Engineer: The target is a bacterial GNAT family N-acetyltransferase.

Target sequence: METTIRQVKKEDVWEIRHKVMWADQPFDYIKLKDDDLGVHYGLFEGFTLISVISIFITNGECQFRKFATLQQEQGRGYGSKLLNYVIKEVQNNSVKKIWCNARKNKVSFYKKFGLIETNTSFIKDGKDYVIMEKYL

Starting nanobody: EVQLVESGGGVVQPGGSLRLSCAASGSDFRGGVLAWYRQAPGKQRELVALIDSDGDTESADSVKGRFTISRVNAKDTVYLQMNSLRPEDTALYYCYMAVRRGLTTVEYWGQGTLVTVSS

Predicted structure:
Amino acid sequence: METTIRQVKKEDVWEIRHKVMWADQPFDYIKLKDDDLGVHYGLFEGFTLISVISIFITNGECQFRKFATLQQEQGRGYGSKLLNYVIKEVQNNSVKKIWCNARKNKVSFYKKFGLIETNTSFIKDGKDYVIMEKYL
Amino acid sequence: EVQLVESGGGVVQPGGSLRLSCAASGSDFRGGVLAWYRQAPGKQRELVALIDSDGDTESADSVKGRFTISRVNAKDTVYLQMNSLRPEDTALYYCYMAVRRGLTTVEYWGQGTLVTVSS
Repeated sequence: METTIRQVKKEDVWEIRHKVMWADQPFDYIKLKDDDLGVHYGLFEGFTLISVISIFITNGECQFRKFATLQQEQGRGYGSKLLNYVIKEVQNNSVKKIWCNARKNKVSFYKKFGLIETNTSFIKDGKDYVIMEKYL
Repeated sequence: EVQLVESGGGVVQPGGSLRLSCAASGSDFRGGVLAWYRQAPGKQRELVALIDSDGDTESADSVKGRFTISRVNAKDTVYLQMNSLRPEDTALYYCYMAVRRGLTTVEYWGQGTLVTVSS
């Protein structure tokens, strides 16, 4: 089972966002208003798109958003492979900081990649979030 | 160098209309995300309306149904049609463009054009 990671079109990430997030998320989570400005990556097993992530870089700072892995494939390291790949990509492009709005129940996962919790937290759609960041 | 030049601001009575224009130079306008922001005295700058490169739009709730953003790529120009204007729409209106260059988003701002709605 060989995996590959590559940039994909915004339309490609919309499809997997719909499959993964539709049941658990408001309709507007399928698209982001500024997806045209995003760089979208997908992890494939063979020809099957398994995991996606979108990044937005401004002024040397990278936000990642809509990080999603097919439900039946979660817990098998696909997300970790994809996030590590993206971190390397942005480091190679002079990005100084990577950050996200992390669900509180995923903090331990992101810490494995060197992200740390900030003092900024909030509630959105009944779910607890904290901003996590890593300086590169 | 990219420049954004706004025009069309002015003084108008409540219920009136204005059309703002913003001309871009020196950039790939077709691939850009375009928007209008506004800042009233003593308030934070806020998004008014946005149009992406596919022509899909979004507007702030406070202006929905009254303001319409549009773009004409052949003229490198974005417009804001403002109808049914209210005193609370009084603000400095800024043109905004963002384009992706490599992995990075580059943002551009205009100088702003003043809209005053007064009776």

All structures and binding effects here are predictions, not measurements.

The first mutations, numbered sequentially along the chain, are S53→Y and T104→F. Binder S53 hydrogen-bonds to target D36, and T104 rests against target I57. Is this variant predicted to bind worse than our reference, the starting design?

Analyst: Yes, worse, so the reference stays. No reliable pose emerges. The rings may be too bulky, but there are no contacts to confirm that.

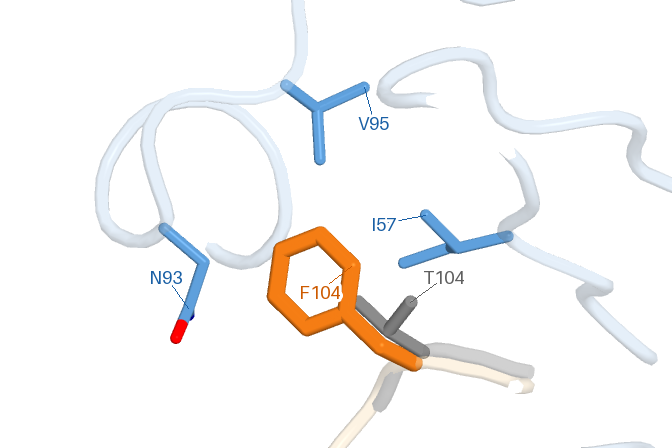
T104→F is shown near target I57, N93 and V95, with the old side chain gray, the new one orange and target residues blue. In every panel, a dashed line is a polar contact in that particular model; the text counts only contacts that most of the models share.

Engineer: Next come G31→R and D52→N. Binder G31 has no stable contact, while D52 sits near target D36. Where does predicted binding stand?

Analyst: Ahead of the reference, so both carry forward. N52 hydrogen-bonds to the backbone of target K33, while R31 finds no lasting partner. The neutral amide plausibly relieves repulsion between acids, though neither mutation is isolated.

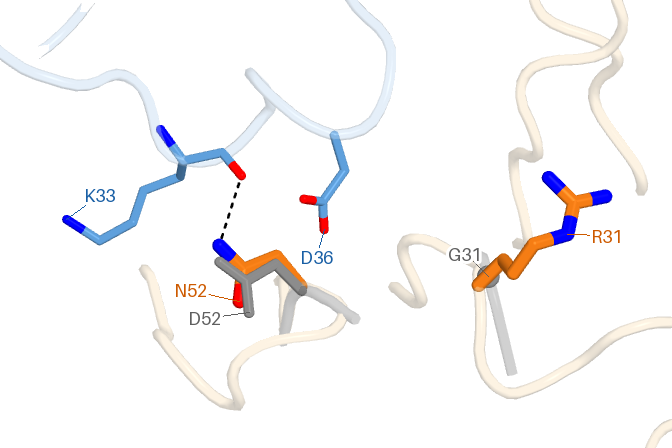
D52→N and G31→R with target K33 and D36.

Engineer: Now S53→Y, R100→Q and L103→I. S53 bonds to target D36; in CDR3, R100 meets target L37, G38 and V39, and L103 meets target V39, I57 and N93. Does the variant lose predicted affinity?

Analyst: Yes, affinity is lost. I103 reaches additional residues, but the pose shifts, Y53 disengages and Q100 lacks arginine's hydrogen bond to the target G38 backbone. Lost polar contacts may outweigh the added packing.

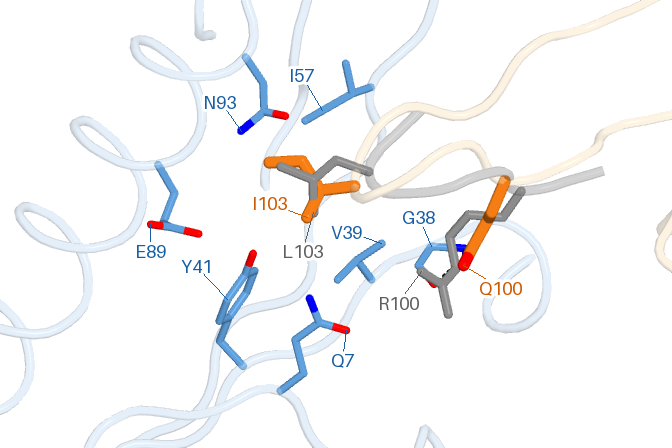
L103→I and R100→Q with target G38, V39, I57, E89 and N93.

Engineer: Take D54→S and T104→V. D54 forms a salt bridge with target K10, and T104 touches target I57. Is modelled binding tighter?

Analyst: No, weaker. V104 keeps its contact, but S54 only grazes target K10. Losing the charge pair is a likely cause, though the two effects aren't separated.

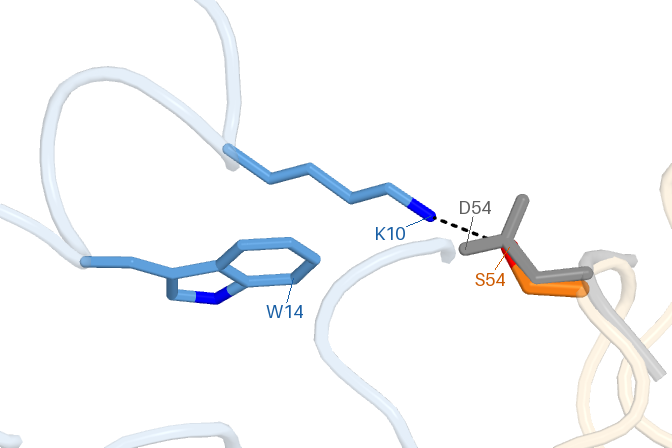
D54→S with target K10 and W14.

Engineer: R30→S, R31→G and G32→S change CDR1 residues without stable target contacts. Is predicted affinity enhanced?

Analyst: No, comparable, and the reference stays. G31 and G32's replacement, serine, merely brush target D36. Removing R31 without evident cost suggests that D52→N drove the earlier gain.

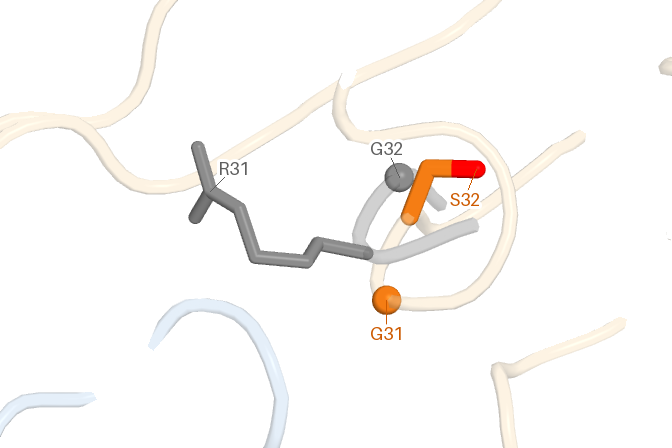
R31→G and G32→S, with no target residue close enough to draw.

Engineer: Consider D54→R, T105→N and E107→K. D54 pairs with target K10, T105 contacts target L37 and the I57 backbone, and E107 touches target T58. Is predicted binding worse?

Analyst: Yes, far worse. R54 pairs with target E11 but faces the positive target K10, and neighboring CDR2 hydrogen bonds disappear. N105 bonds to the backbone of target L37 instead of packing against that residue. Repulsion and lost packing may both contribute.

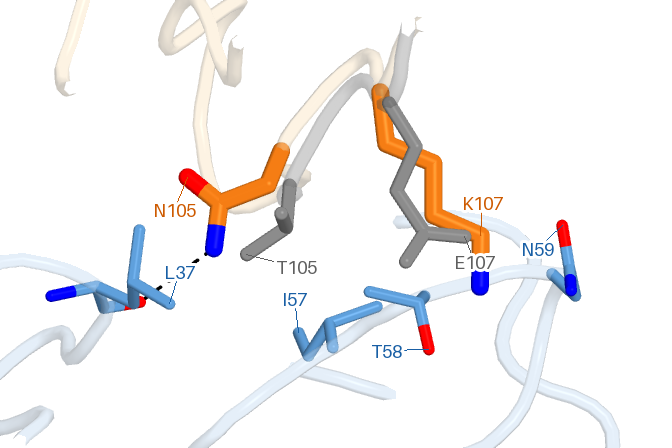
T105→N and E107→K with target L37, I57, T58 and N59.

Engineer: Next are R100→Y, G102→P and T104→F. R100 lies along target L37 to V39, G102 grazes target V39, and T104 meets target I57. Where do the predictions place this variant?

Analyst: Far behind the reference, with no dependable pose to explain why. Proline and two rings could distort CDR3.

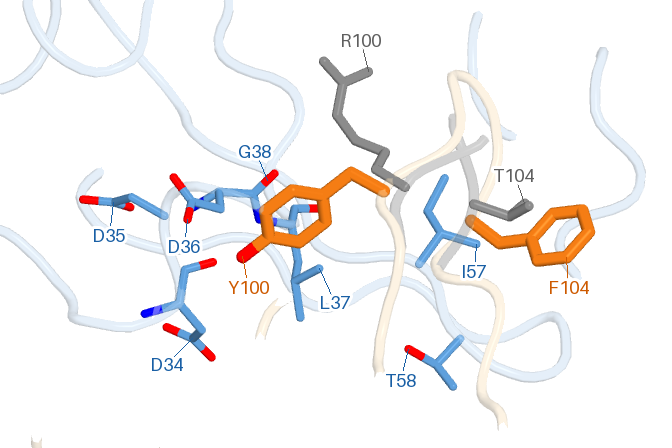
R100→Y and T104→F, laid onto the earlier design's pose, with target D36, L37, G38 and I57.

Engineer: What about N52→Q and V99→F? N52 bonds to the target K33 backbone, and V99 skims target L37. Is computed affinity lost?

Analyst: Yes, it falls. The longer Q52 adds hydrogen bonds to target K10 and D36, while F99 stays marginal. Some packing shifts elsewhere, but the contacts don't explain the decline.

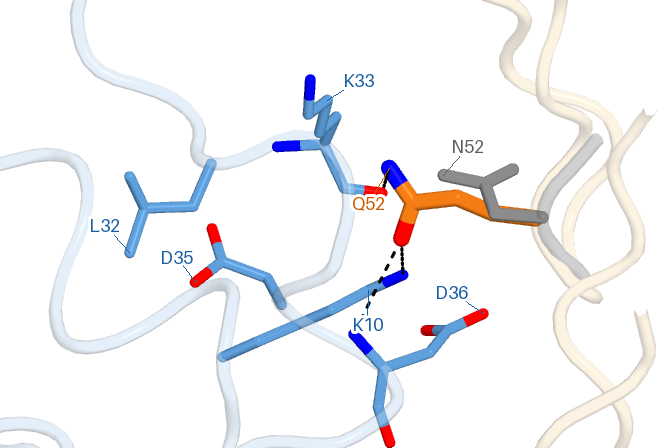
N52→Q with target K10, K33 and D36.

Engineer: Now L50→F, D56→S and E107→D. L50 grazes target K33, D56 touches it and pairs with target K31, and E107 meets target T58. Is the variant expected to bind more tightly?

Analyst: No, more weakly. F50 leans on target K33, but S56 and D107 disengage, and binder N52 loses its hydrogen bond. Those losses may outweigh the ring's contact.

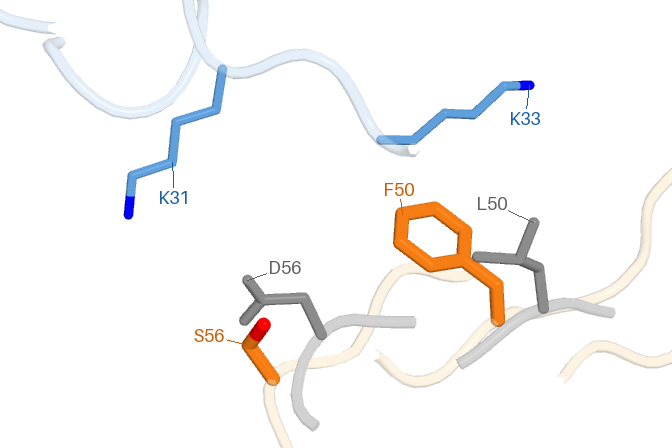
D56→S and L50→F with target K31 and K33.

Engineer: T105→I comes alone. T105 rests on target L37 and shares a backbone hydrogen bond with target I57. Does it enhance predicted affinity?

Analyst: Yes, and this becomes the reference. I105 keeps the backbone bond and nestles against target L37, F56 and I57. A larger, nonpolar side chain probably suits this hydrophobic patch better than threonine.

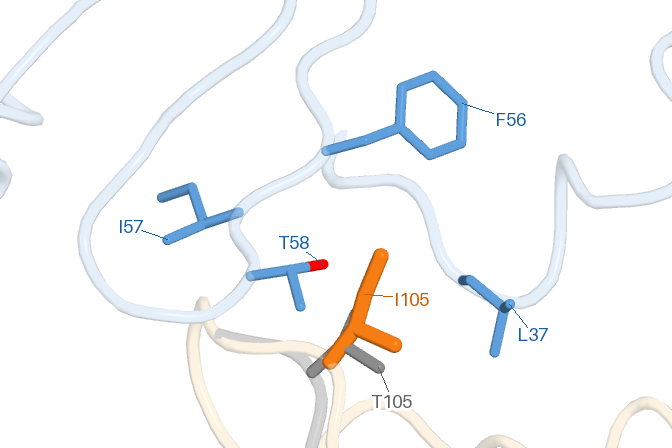
T105→I with target L37, F56, I57 and T58.

Engineer: Binder T104 now only brushes target I57. Is T104→L predicted to bind worse?

Analyst: No, they're comparable, so the reference holds. L104 sits against target I57, but that contact apparently adds little.

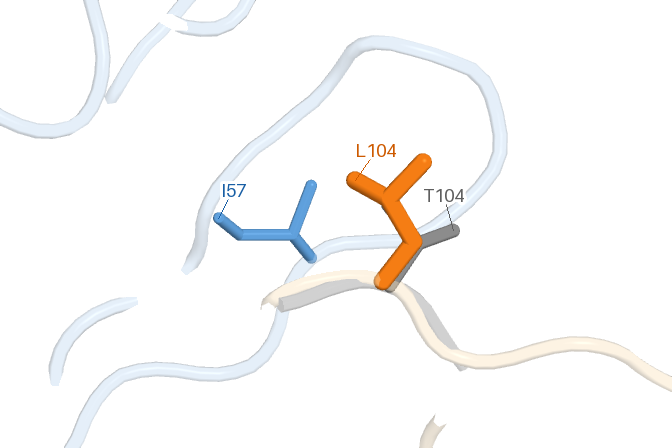
T104→L with target I57.

Engineer: And where does T104→I, at that same light contact, stand in modelled binding?

Analyst: Level with the reference, which stays. I104 meets target I57, and binder E107 gains a hydrogen bond to target T58. Either branching pattern seems tolerated.

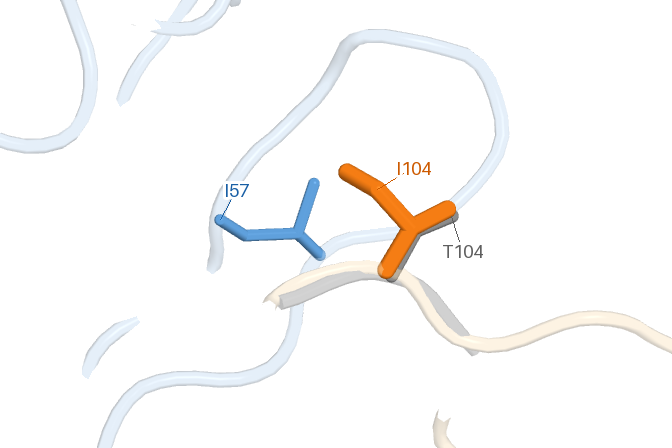
T104→I with target I57.

Engineer: Take S53→Q and D56→A. S53 bonds to target D36 through side chain and backbone, and D56 pairs with target K31. Does predicted affinity drop?

Analyst: No, it's preserved, though neither mutation is kept. Q53 retains the backbone bond, and A56 touches target K33. The serine hydroxyl and this salt bridge both look dispensable.

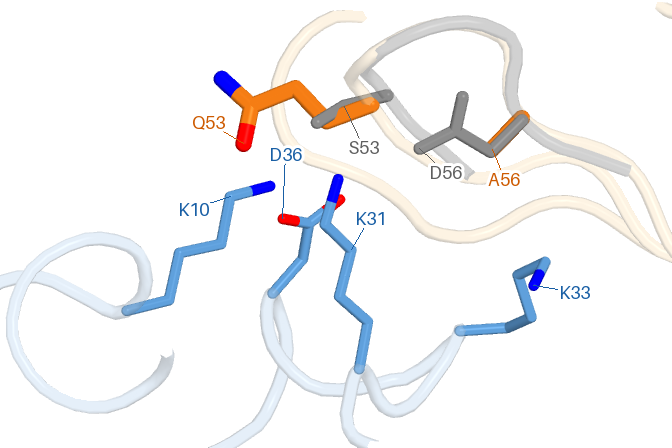
S53→Q and D56→A with target K10, K31, K33 and D36.

Engineer: Next are A98→V, L103→I and E107→D. A98 contacts target L37, L103 contacts target V39, I57 and N93, and E107 grazes target T58. Is computed binding tighter?

Analyst: No, far weaker, and the pose is unreliable. Valine might crowd the space alanine occupies, but no single mutation can be blamed.

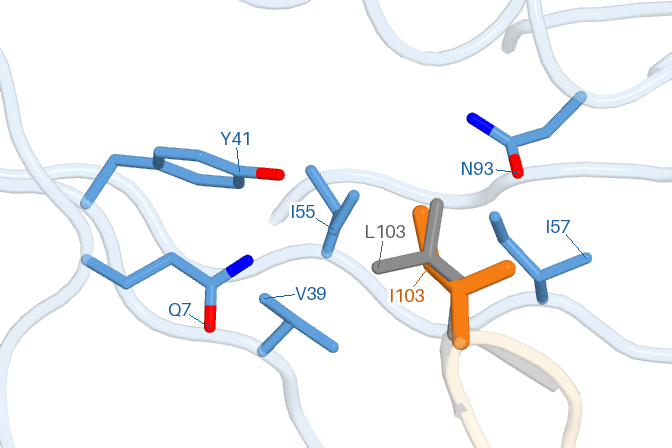
L103→I with target V39, Y41, I57 and N93.

Engineer: Now V33→Y, T57→I and T104→I. Binder V33 touches target D36 and L37, binder T57 has no stable partner, and T104 skims target I57. Is predicted affinity enhanced?

Analyst: Yes, greatly, and all three enter the reference. Y33 in CDR1 spans target K33, D34 and L37, binder I57 grazes target K33, and I104 meets target I57. Since T104→I alone changes little, tyrosine's broad ring is the likeliest contributor, though it isn't separated from T57→I.

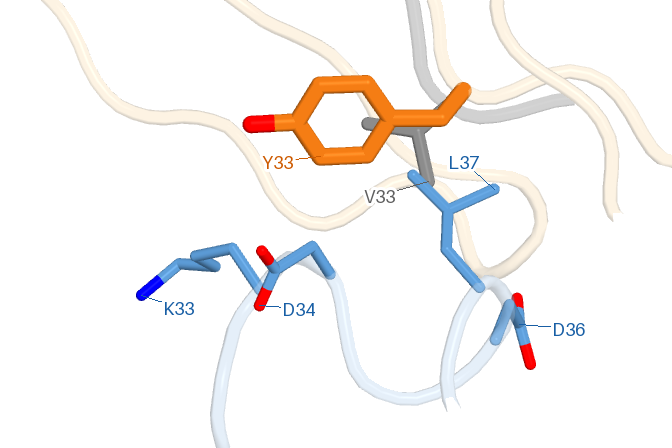
V33→Y with target K33, D34, D36 and L37.

Engineer: Consider D56→N, E58→V and I104→M. D56 rests on target K33, E58 brushes it, and I104 contacts target I57. Is modelled binding worse?

Analyst: Yes, worse. V58 meets target K33, and M104 extends to target N93, but binder N56 and L50 no longer press against target K33. That trade may be unfavorable, though the cause is unclear.

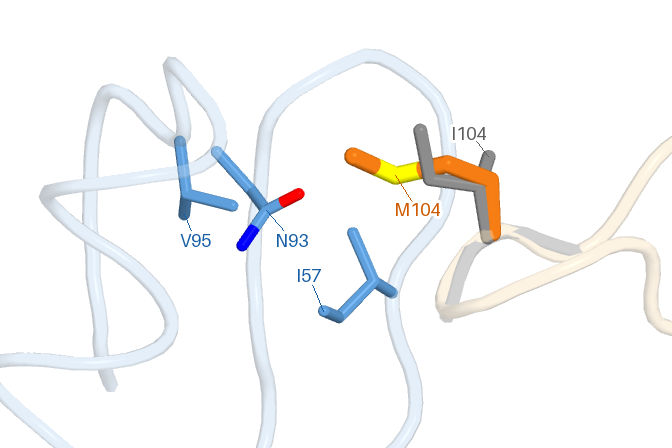
I104→M with target I57, N93 and V95.

Engineer: What about Y33→L, I105→V and E107→T? Y33 covers target K33, D34 and L37, I105 covers target L37, F56 and I57, and E107 skims target T58 and N59. Where does predicted binding stand?

Analyst: Far behind the reference. L33 loses target K33, V105 trades target F56 for T58, and T107 disengages. The smaller side chains probably cover the surface less well.

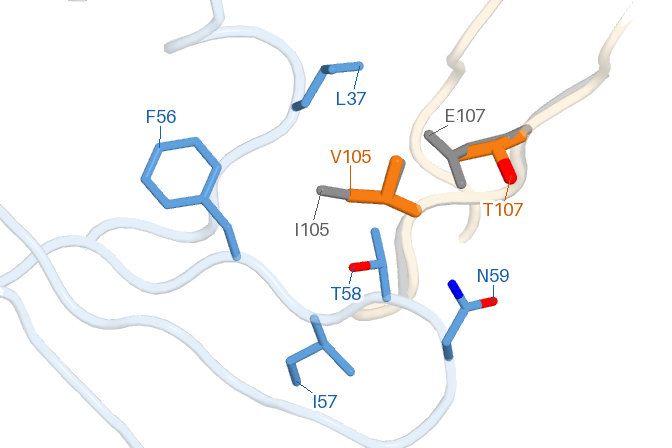
I105→V and E107→T with target L37, F56, I57, T58 and N59.

Engineer: Take R30→S and S53→G. R30 has no stable contact, and S53 hydrogen-bonds to target D36. Is predicted affinity lost?

Analyst: No, it's preserved, and the reference stays. G53 hardly reaches target D36, again suggesting that the hydroxyl matters little.

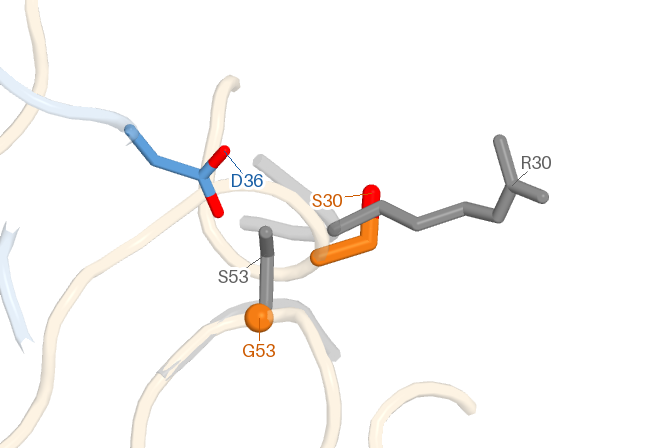
S53→G and R30→S with target D36.

Engineer: Which design is best overall?

Analyst: The one carrying G31→R, V33→Y, D52→N, T57→I, T104→I and T105→I. It is predicted to bind far better than the start, with a confidently modelled interface.

Its sequence: EVQLVESGGGVVQPGGSLRLSCAASGSDFRRGYLAWYRQAPGKQRELVALINSDGDIESADSVKGRFTISRVNAKDTVYLQMNSLRPEDTALYYCYMAVRRGLIIVEYWGQGTLVTVSS

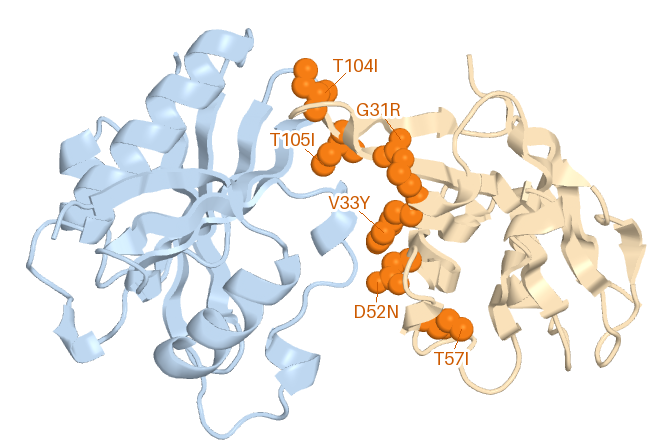
The final complex shows the target in pale blue and the binder in pale orange, with side chains that differ from the start as orange spheres.

Engineer: What does this target want from a binder?

Analyst: The predictions favor nonpolar coverage around target L37. The clearest case is isoleucine at binder 105, which reaches target F56 while keeping the backbone bond to target I57. They also favor a design with a broad tyrosine at binder 33, alongside small A98, long R100 bonding to the target G38 backbone, and L103 against target V39, although that evidence comes from combined mutations.

In CDR2, they favor neutral N52 bonding to the target K33 backbone and acidic D54 facing target K10. Binder positions 30 to 32 seem permissive, 53 accepts glycine or glutamine, and 104 accepts leucine or isoleucine.

Variants with tyrosine at 53, phenylalanine at 104, no acid at 54, or replacements for R100 or L103 all fare worse in prediction, so those changes are best avoided, even though none appears alone. Extra contacts by themselves don't ensure better predicted binding.